Designing a minibinder against Bacillus subtilis YycE

The target is the uncharacterized protein YycE: MGKRFSSFQAAQIRIARPTGQLDEIIRFYEEGLCLKRIGEFSQHNGYDGVMFGLPHADYHLEFTQYEGGSTAPVPHPDSLLVFYVPNAVELAAITSKLKHMGYQEVESENPYWSNGGVTIEDPDGWRIVFMNSKGISGK

The starting binder has 86 residues: SEKEKLKIAKKRLDGLVKKFEKNGVKVSEKDVKKVLNSDSLEDFYKFFKKYYEKLQEKVGYSESNKFFLSLPKDMQSLAILAYLNQ

The predicted pose of the binder on its target:
Amino acid sequence: MGKRFSSFQAAQIRIARPTGQLDEIIRFYEEGLCLKRIGEFSQHNGYDGVMFGLPHADYHLEFTQYEGGSTAPVPHPDSLLVFYVPNAVELAAITSKLKHMGYQEVESENPYWSNGGVTIEDPDGWRIVFMNSKGISGK
Amino acid sequence: SEKEKLKIAKKRLDGLVKKFEKNGVKVSEKDVKKVLNSDSLEDFYKFFKKYYEKLQEKVGYSESNKFFLSLPKDMQSLAILAYLNQ
């Protein structure tokens, strides 16, 4: 472990996104991806929210819905959440489940993700990639 | 059709065992008999995960992924269900 990691250490990382359809988001991430709900709140400064843990990670996703309503912007097709799933059976299982729930597989914008990956849109159009690889550290 | 899936699992079991052993994974006869005598897919799901994960540990993901893709389509479907019904 020669050199110090960057100029700071984060105790935790949160990736927060707004949604206009919190219940549908919960269906995708909790029921579909089987992510563990690690927190939630309602009517906090006009927001309802839910937080999902990520597999083997110290960071989590947060989704919030404002009581006044809003349409979340459509994300760019290259705005991705990538899960590296080296076990092909697990990858087939999760992607088959999502398709049976009615979620659409889409062609990746960057063709890199088509070689061993499956891209599925969440309810807000955010693209989730399941890539059959160990990721960077596995190379 | 749980009954149909169970019948397929039992029918394919000998072939699956032979494929595991061809790849250097020794399969317990006790475990095989437990699946054959079972009225539930649960014992097959546990069997598949146990030995597939032993294979994966032995040969790595690249070779275990090839193993999975080489299975008959109905067995691939059962393998997927084993991981969905953990």

The site on YycE comprises Ala88, Val89, Glu90, Ala92, Ala93, Ser96 and Lys97 on a helix, with Pro86, Asn87, Asn132 and Lys134 in loops. The binder meets it with helices 3, 4 and 5. All structures and outcomes here are computed by a predictive model, and none is measured in the laboratory.

1. What happens if the binder changes Gln56 to Ser, Tyr61 to Leu and Asn65 to Trp? Predicted binding is far weaker. On helix 3, Gln56 only grazes the target's Asn87. On helix 4, Tyr61 rests against the target's Pro86, Asn87 and Lys134, while Asn65 hydrogen-bonds to Asn132 and the backbone of Pro86 and Ala88. Bulky tryptophan probably cannot reproduce those bonds, but the model cannot place this variant reliably, and the blame cannot be divided.

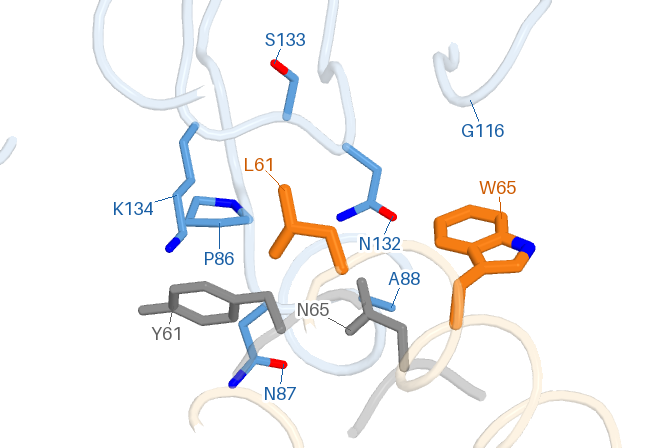
Tyr61 to Leu and Asn65 to Trp near target Pro86, Asn87, Ala88, Asn132 and Lys134, with old side chains gray, new ones orange and target residues blue. Only one of the repeated predictions is pictured each time, with dashes for its possible hydrogen bonds; the text counts only contacts that most of the models share.

2. What about Asn65 to Val together with Ile80 to Thr? By the model, this variant is far less likely to bind than the start, and its position on the target is uncertain. Valine's side chain cannot form asparagine's hydrogen bonds, and threonine offers less nonpolar surface where Ile80, on helix 5, covers the target's Ala92 and Ala93. Either loss could matter.

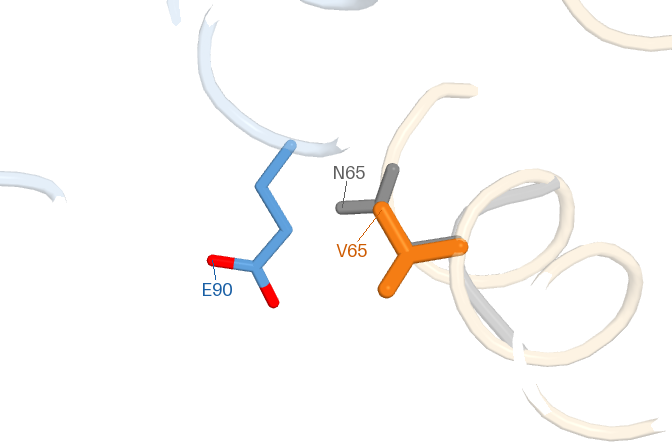
Asn65 to Val with target Glu90, the earlier binder superimposed on the new pose.

3. How does Leu69 to Arg, on helix 4, fare alone? Predicted affinity increases slightly, making this the best design so far. Leucine has no lasting contact with the target, whereas the longer, polar arginine hydrogen-bonds to the target's Asn132. That added bond plausibly explains the small gain.

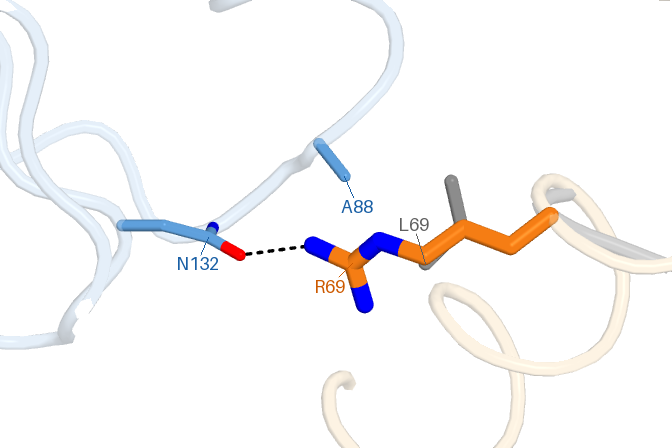
Leu69 to Arg beside target Ala88 and Asn132.

4. With Arg69 kept, what follows from Tyr52 to Gln and Asn65 to Met? The calculation strongly disfavors the pair and finds no dependable binding arrangement. The variant gives up a helix 3 ring that lies against the target's Val89, along with the hydrogen bonds of Asn65. Every replacement of Asn65 so far accompanies a large drop, which suggests it matters, although none changes it alone.

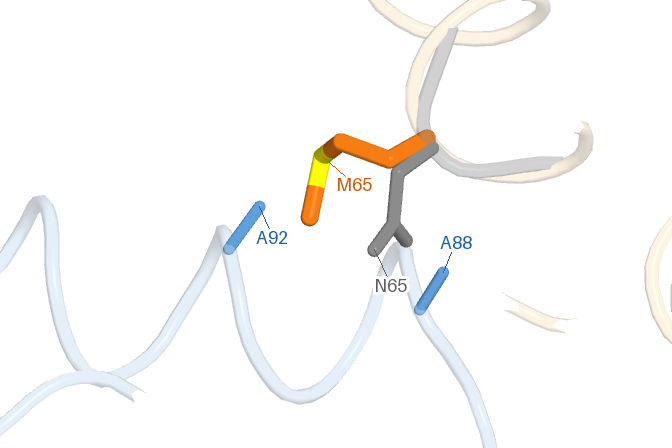
Asn65 to Met with target Ala88 and Ala92, the earlier binder overlaid on the new pose.

5. Where do Arg69 to Ser and Tyr83 to Asp lead? Predicted binding is weaker. Serine loses the bond to the target's Asn132. On helix 5, Tyr83 lies against the target's Val89 and Glu90; aspartate touches Val89 and Ala93 but brings a negative charge near Glu90, probably causing repulsion. New contacts from binder Gln56 to target Asn87 and binder Phe68 to target Ala92 evidently do not compensate.

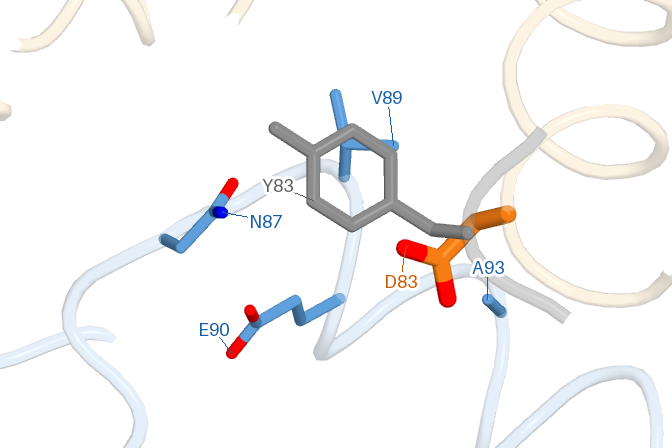
Tyr83 to Asp among target Asn87, Val89, Glu90 and Ala93.

6. And if the only substitution is Tyr83 to Ser? Predicted affinity probably decreases, so tyrosine stays. Serine merely brushes the target's Val89, Glu90 and Ala93, although binder Gln56 and Phe68 gain the same contacts as in the previous variant. With no charge introduced, the result tentatively suggests that the large ring itself is useful.

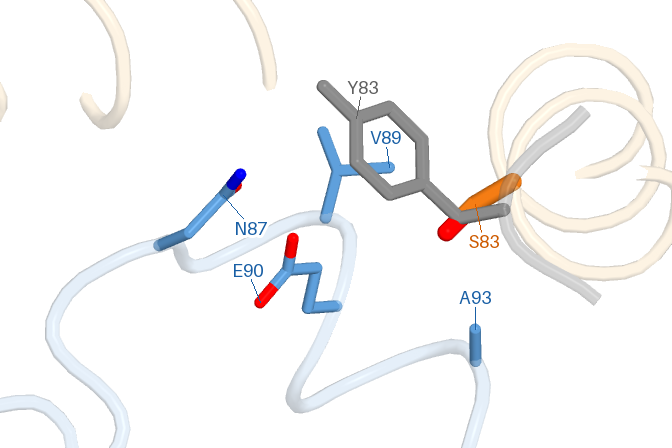
Tyr83 to Ser among target Asn87, Val89, Glu90 and Ala93.

7. Does Gln56 to His make a difference? Predicted binding is about the same, and glutamine is retained. Both side chains only skim the target's Asn87, so little seems to be gained or lost there. Elsewhere, binder Asn85 now touches and hydrogen-bonds to the target's Lys97, without evident benefit.

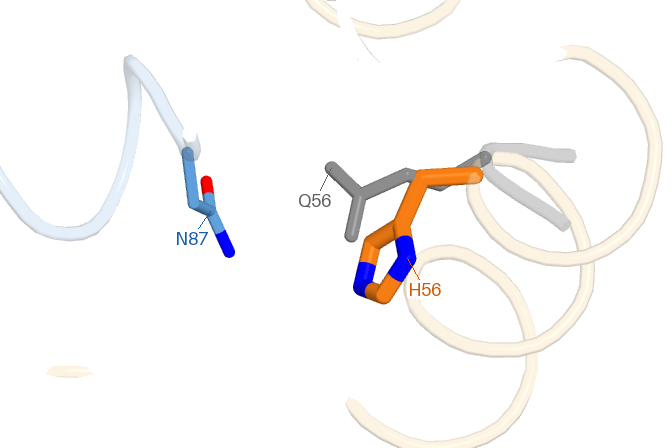
Gln56 to His next to target Asn87.

8. What comes of combining Glu29 to Lys, Phe67 to Met and Phe68 to Tyr? The calculation favors this variant, and all three substitutions carry forward. Positions 29, on helix 2, and 67, on helix 4, make no persistent target contact before or after. Tyr68 covers the target's Ala88 and Val89 as phenylalanine does. Binder Gln56 and Tyr83 gain hydrogen bonds to the target's Asn87, perhaps through a subtle change in fit, but no single substitution can take the credit.

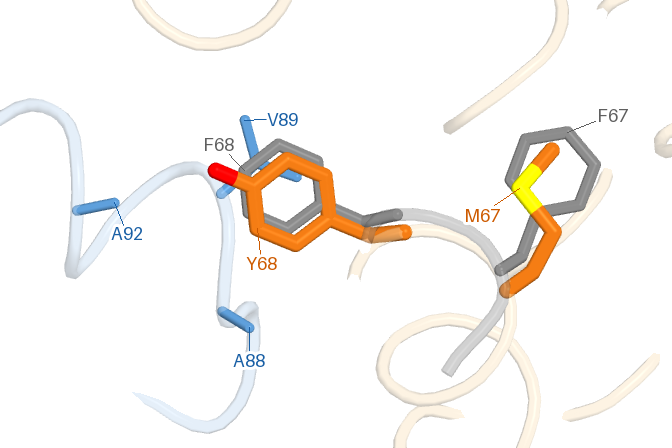
Phe68 to Tyr and Phe67 to Met with target Ala88, Val89 and Ala92.

9. How does the model respond to Lys34 to Ala on helix 2 and Lys49 to Pro on helix 3? Predicted affinity increases, and this becomes the best design so far. Neither position engages the target steadily in either form, but binder Phe48 now settles against the target's Val89. Proline restricts the backbone and might reposition its neighbor, though the pair leaves that idea unproven.

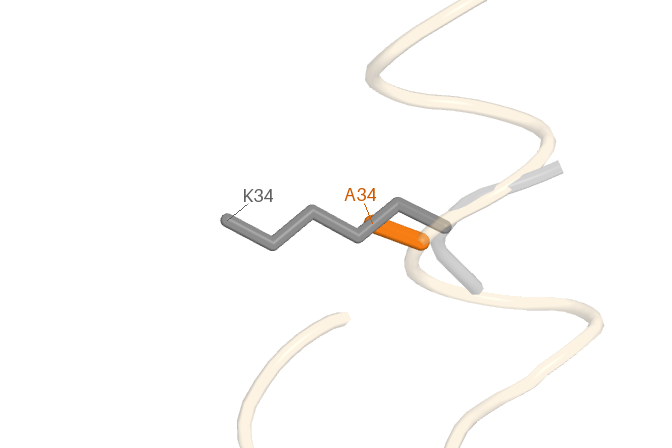
Lys34 to Ala, with no target residue near enough to show.

10. What if we change Lys29 to Glu, its original identity, and Arg69 to Lys? Predicted affinity hardly moves, and neither is adopted. Position 29 still has no stable target contact, while Lys69 only grazes the target's Asn132, to which arginine hydrogen-bonds. Unless the effects cancel, neither that bond nor the charge at position 29 seems crucial here.

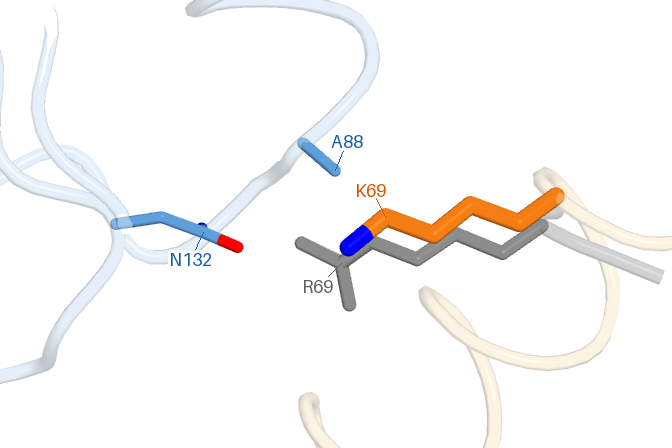
Arg69 to Lys beside target Ala88 and Asn132.

11. What does Ala79 to Val do on helix 5? The variant is about as likely to bind, by the model, so alanine remains. Valine is larger and more hydrophobic, yet it touches the target's Val89 as lightly as alanine does. The extra bulk apparently adds no useful packing.

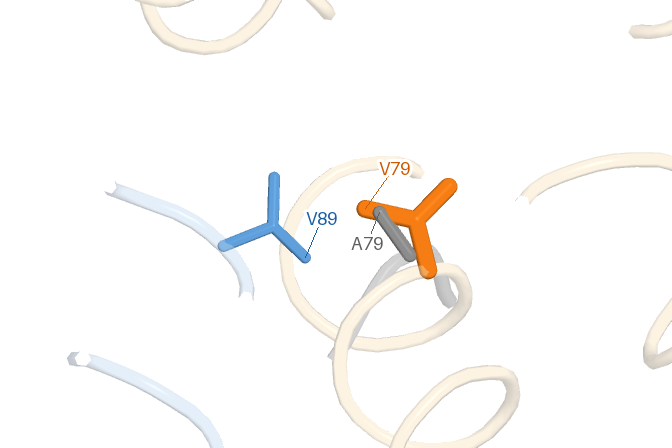
Ala79 to Val near target Val89.

12. How do Tyr61 to Gln, Tyr68 to Ala and Leu84 to Glu fare together? Predicted affinity decreases sharply, and no trustworthy pose emerges. The variant removes the ring against the target's Pro86, Asn87 and Lys134, the ring over Ala88 and Val89, and the helix 5 leucine against Ala93 and Lys97. Glutamate could in principle pair with that lysine, but the combined loss of packing probably dominates.

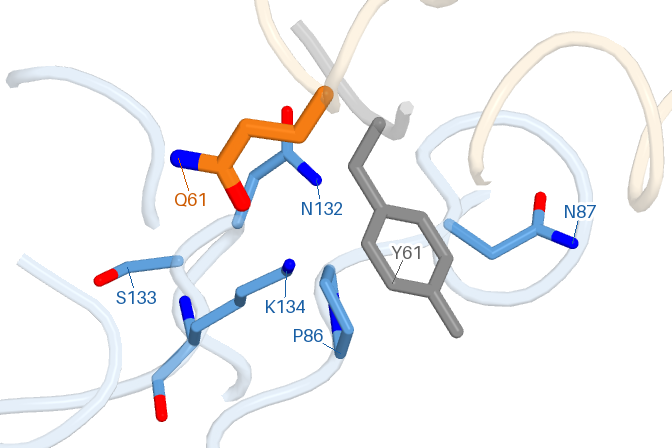
Tyr61 to Gln with target Pro86, Asn87, Asn132 and Lys134.

13. What is the effect of Tyr52 to Phe, which removes a hydroxyl? Predicted binding is essentially unchanged, and tyrosine is kept. Either ring presses on the target's Val89, suggesting that the hydroxyl is dispensable. Binder Glu53 comes near the like-charged target Glu90, and binder Tyr68 loses contact with target Ala88, at no clear net cost.

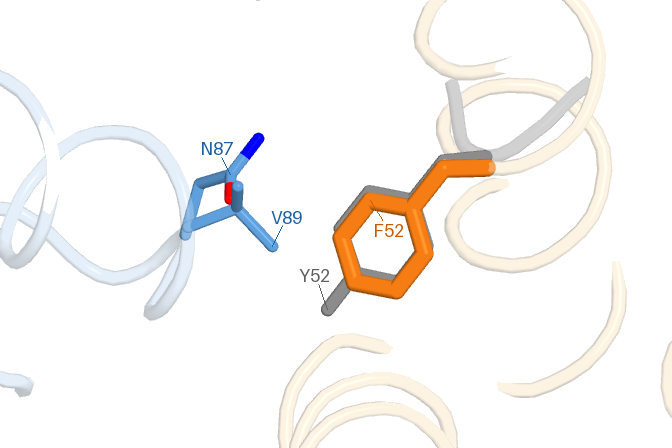
Tyr52 to Phe near target Asn87 and Val89.

14. And Ser62 to Asp, on helix 4? The calculation slightly favors it, so it is kept. Neither serine nor aspartate holds a steady contact with the target, and the contacts do not explain the gain.

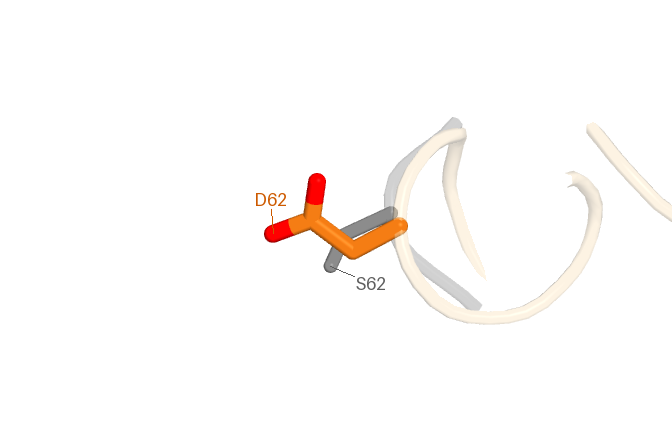
Ser62 to Asp, with no target residue close enough to appear.

That variant is the best overall: SEKEKLKIAKKRLDGLVKKFEKNGVKVSKKDVKAVLNSDSLEDFYKFFPKYYEKLQEKVGYDESNKMYRSLPKDMQSLAILAYLNQ

It carries Glu29 to Lys, Lys34 to Ala, Lys49 to Pro, Ser62 to Asp, Phe67 to Met, Phe68 to Tyr and Leu69 to Arg. Its predicted binding is far stronger than that of the start, and the model has moderate confidence in its interface.

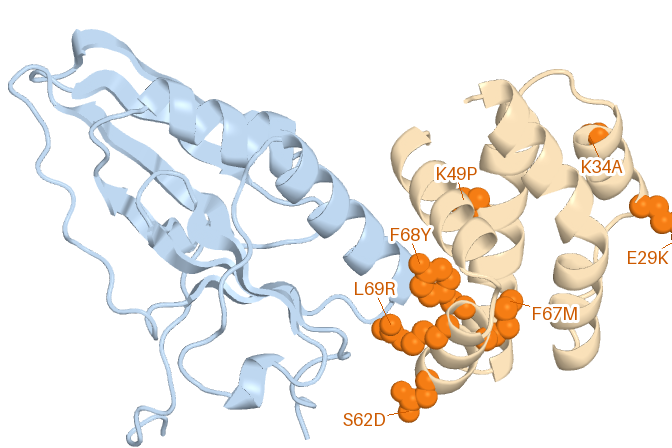
The final complex, with the target pale blue, the binder pale orange and side chains that differ from the start as orange spheres.

What, then, does YycE want from a binder? The predictions favor aromatic rings around the target's Val89, supplied by binder Phe48, Tyr52, Tyr68 and Tyr83, with phenylalanine serving about equally at position 52. Further along the target helix, the favored designs keep nonpolar Ile80 and Leu84 against the target's Ala92, Ala93 and Lys97.

At the target's loops, they keep binder Tyr61 for packing and the compact amide of Asn65 for hydrogen bonds to the target's backbone and Asn132, while binder Gln56 and Tyr83 bond to target Asn87. Binder Arg69 seems secondary, since its bond is not among the final design's main contacts. Positions without direct contact also deserve attention, as changing some of them improves predicted binding.

The predictions argue against an acidic side chain at position 83, beside the target's Glu90, and probably against a small one. They most strongly disfavor variants that replace Asn65 or strip several packing residues, although that evidence comes entirely from combined substitutions.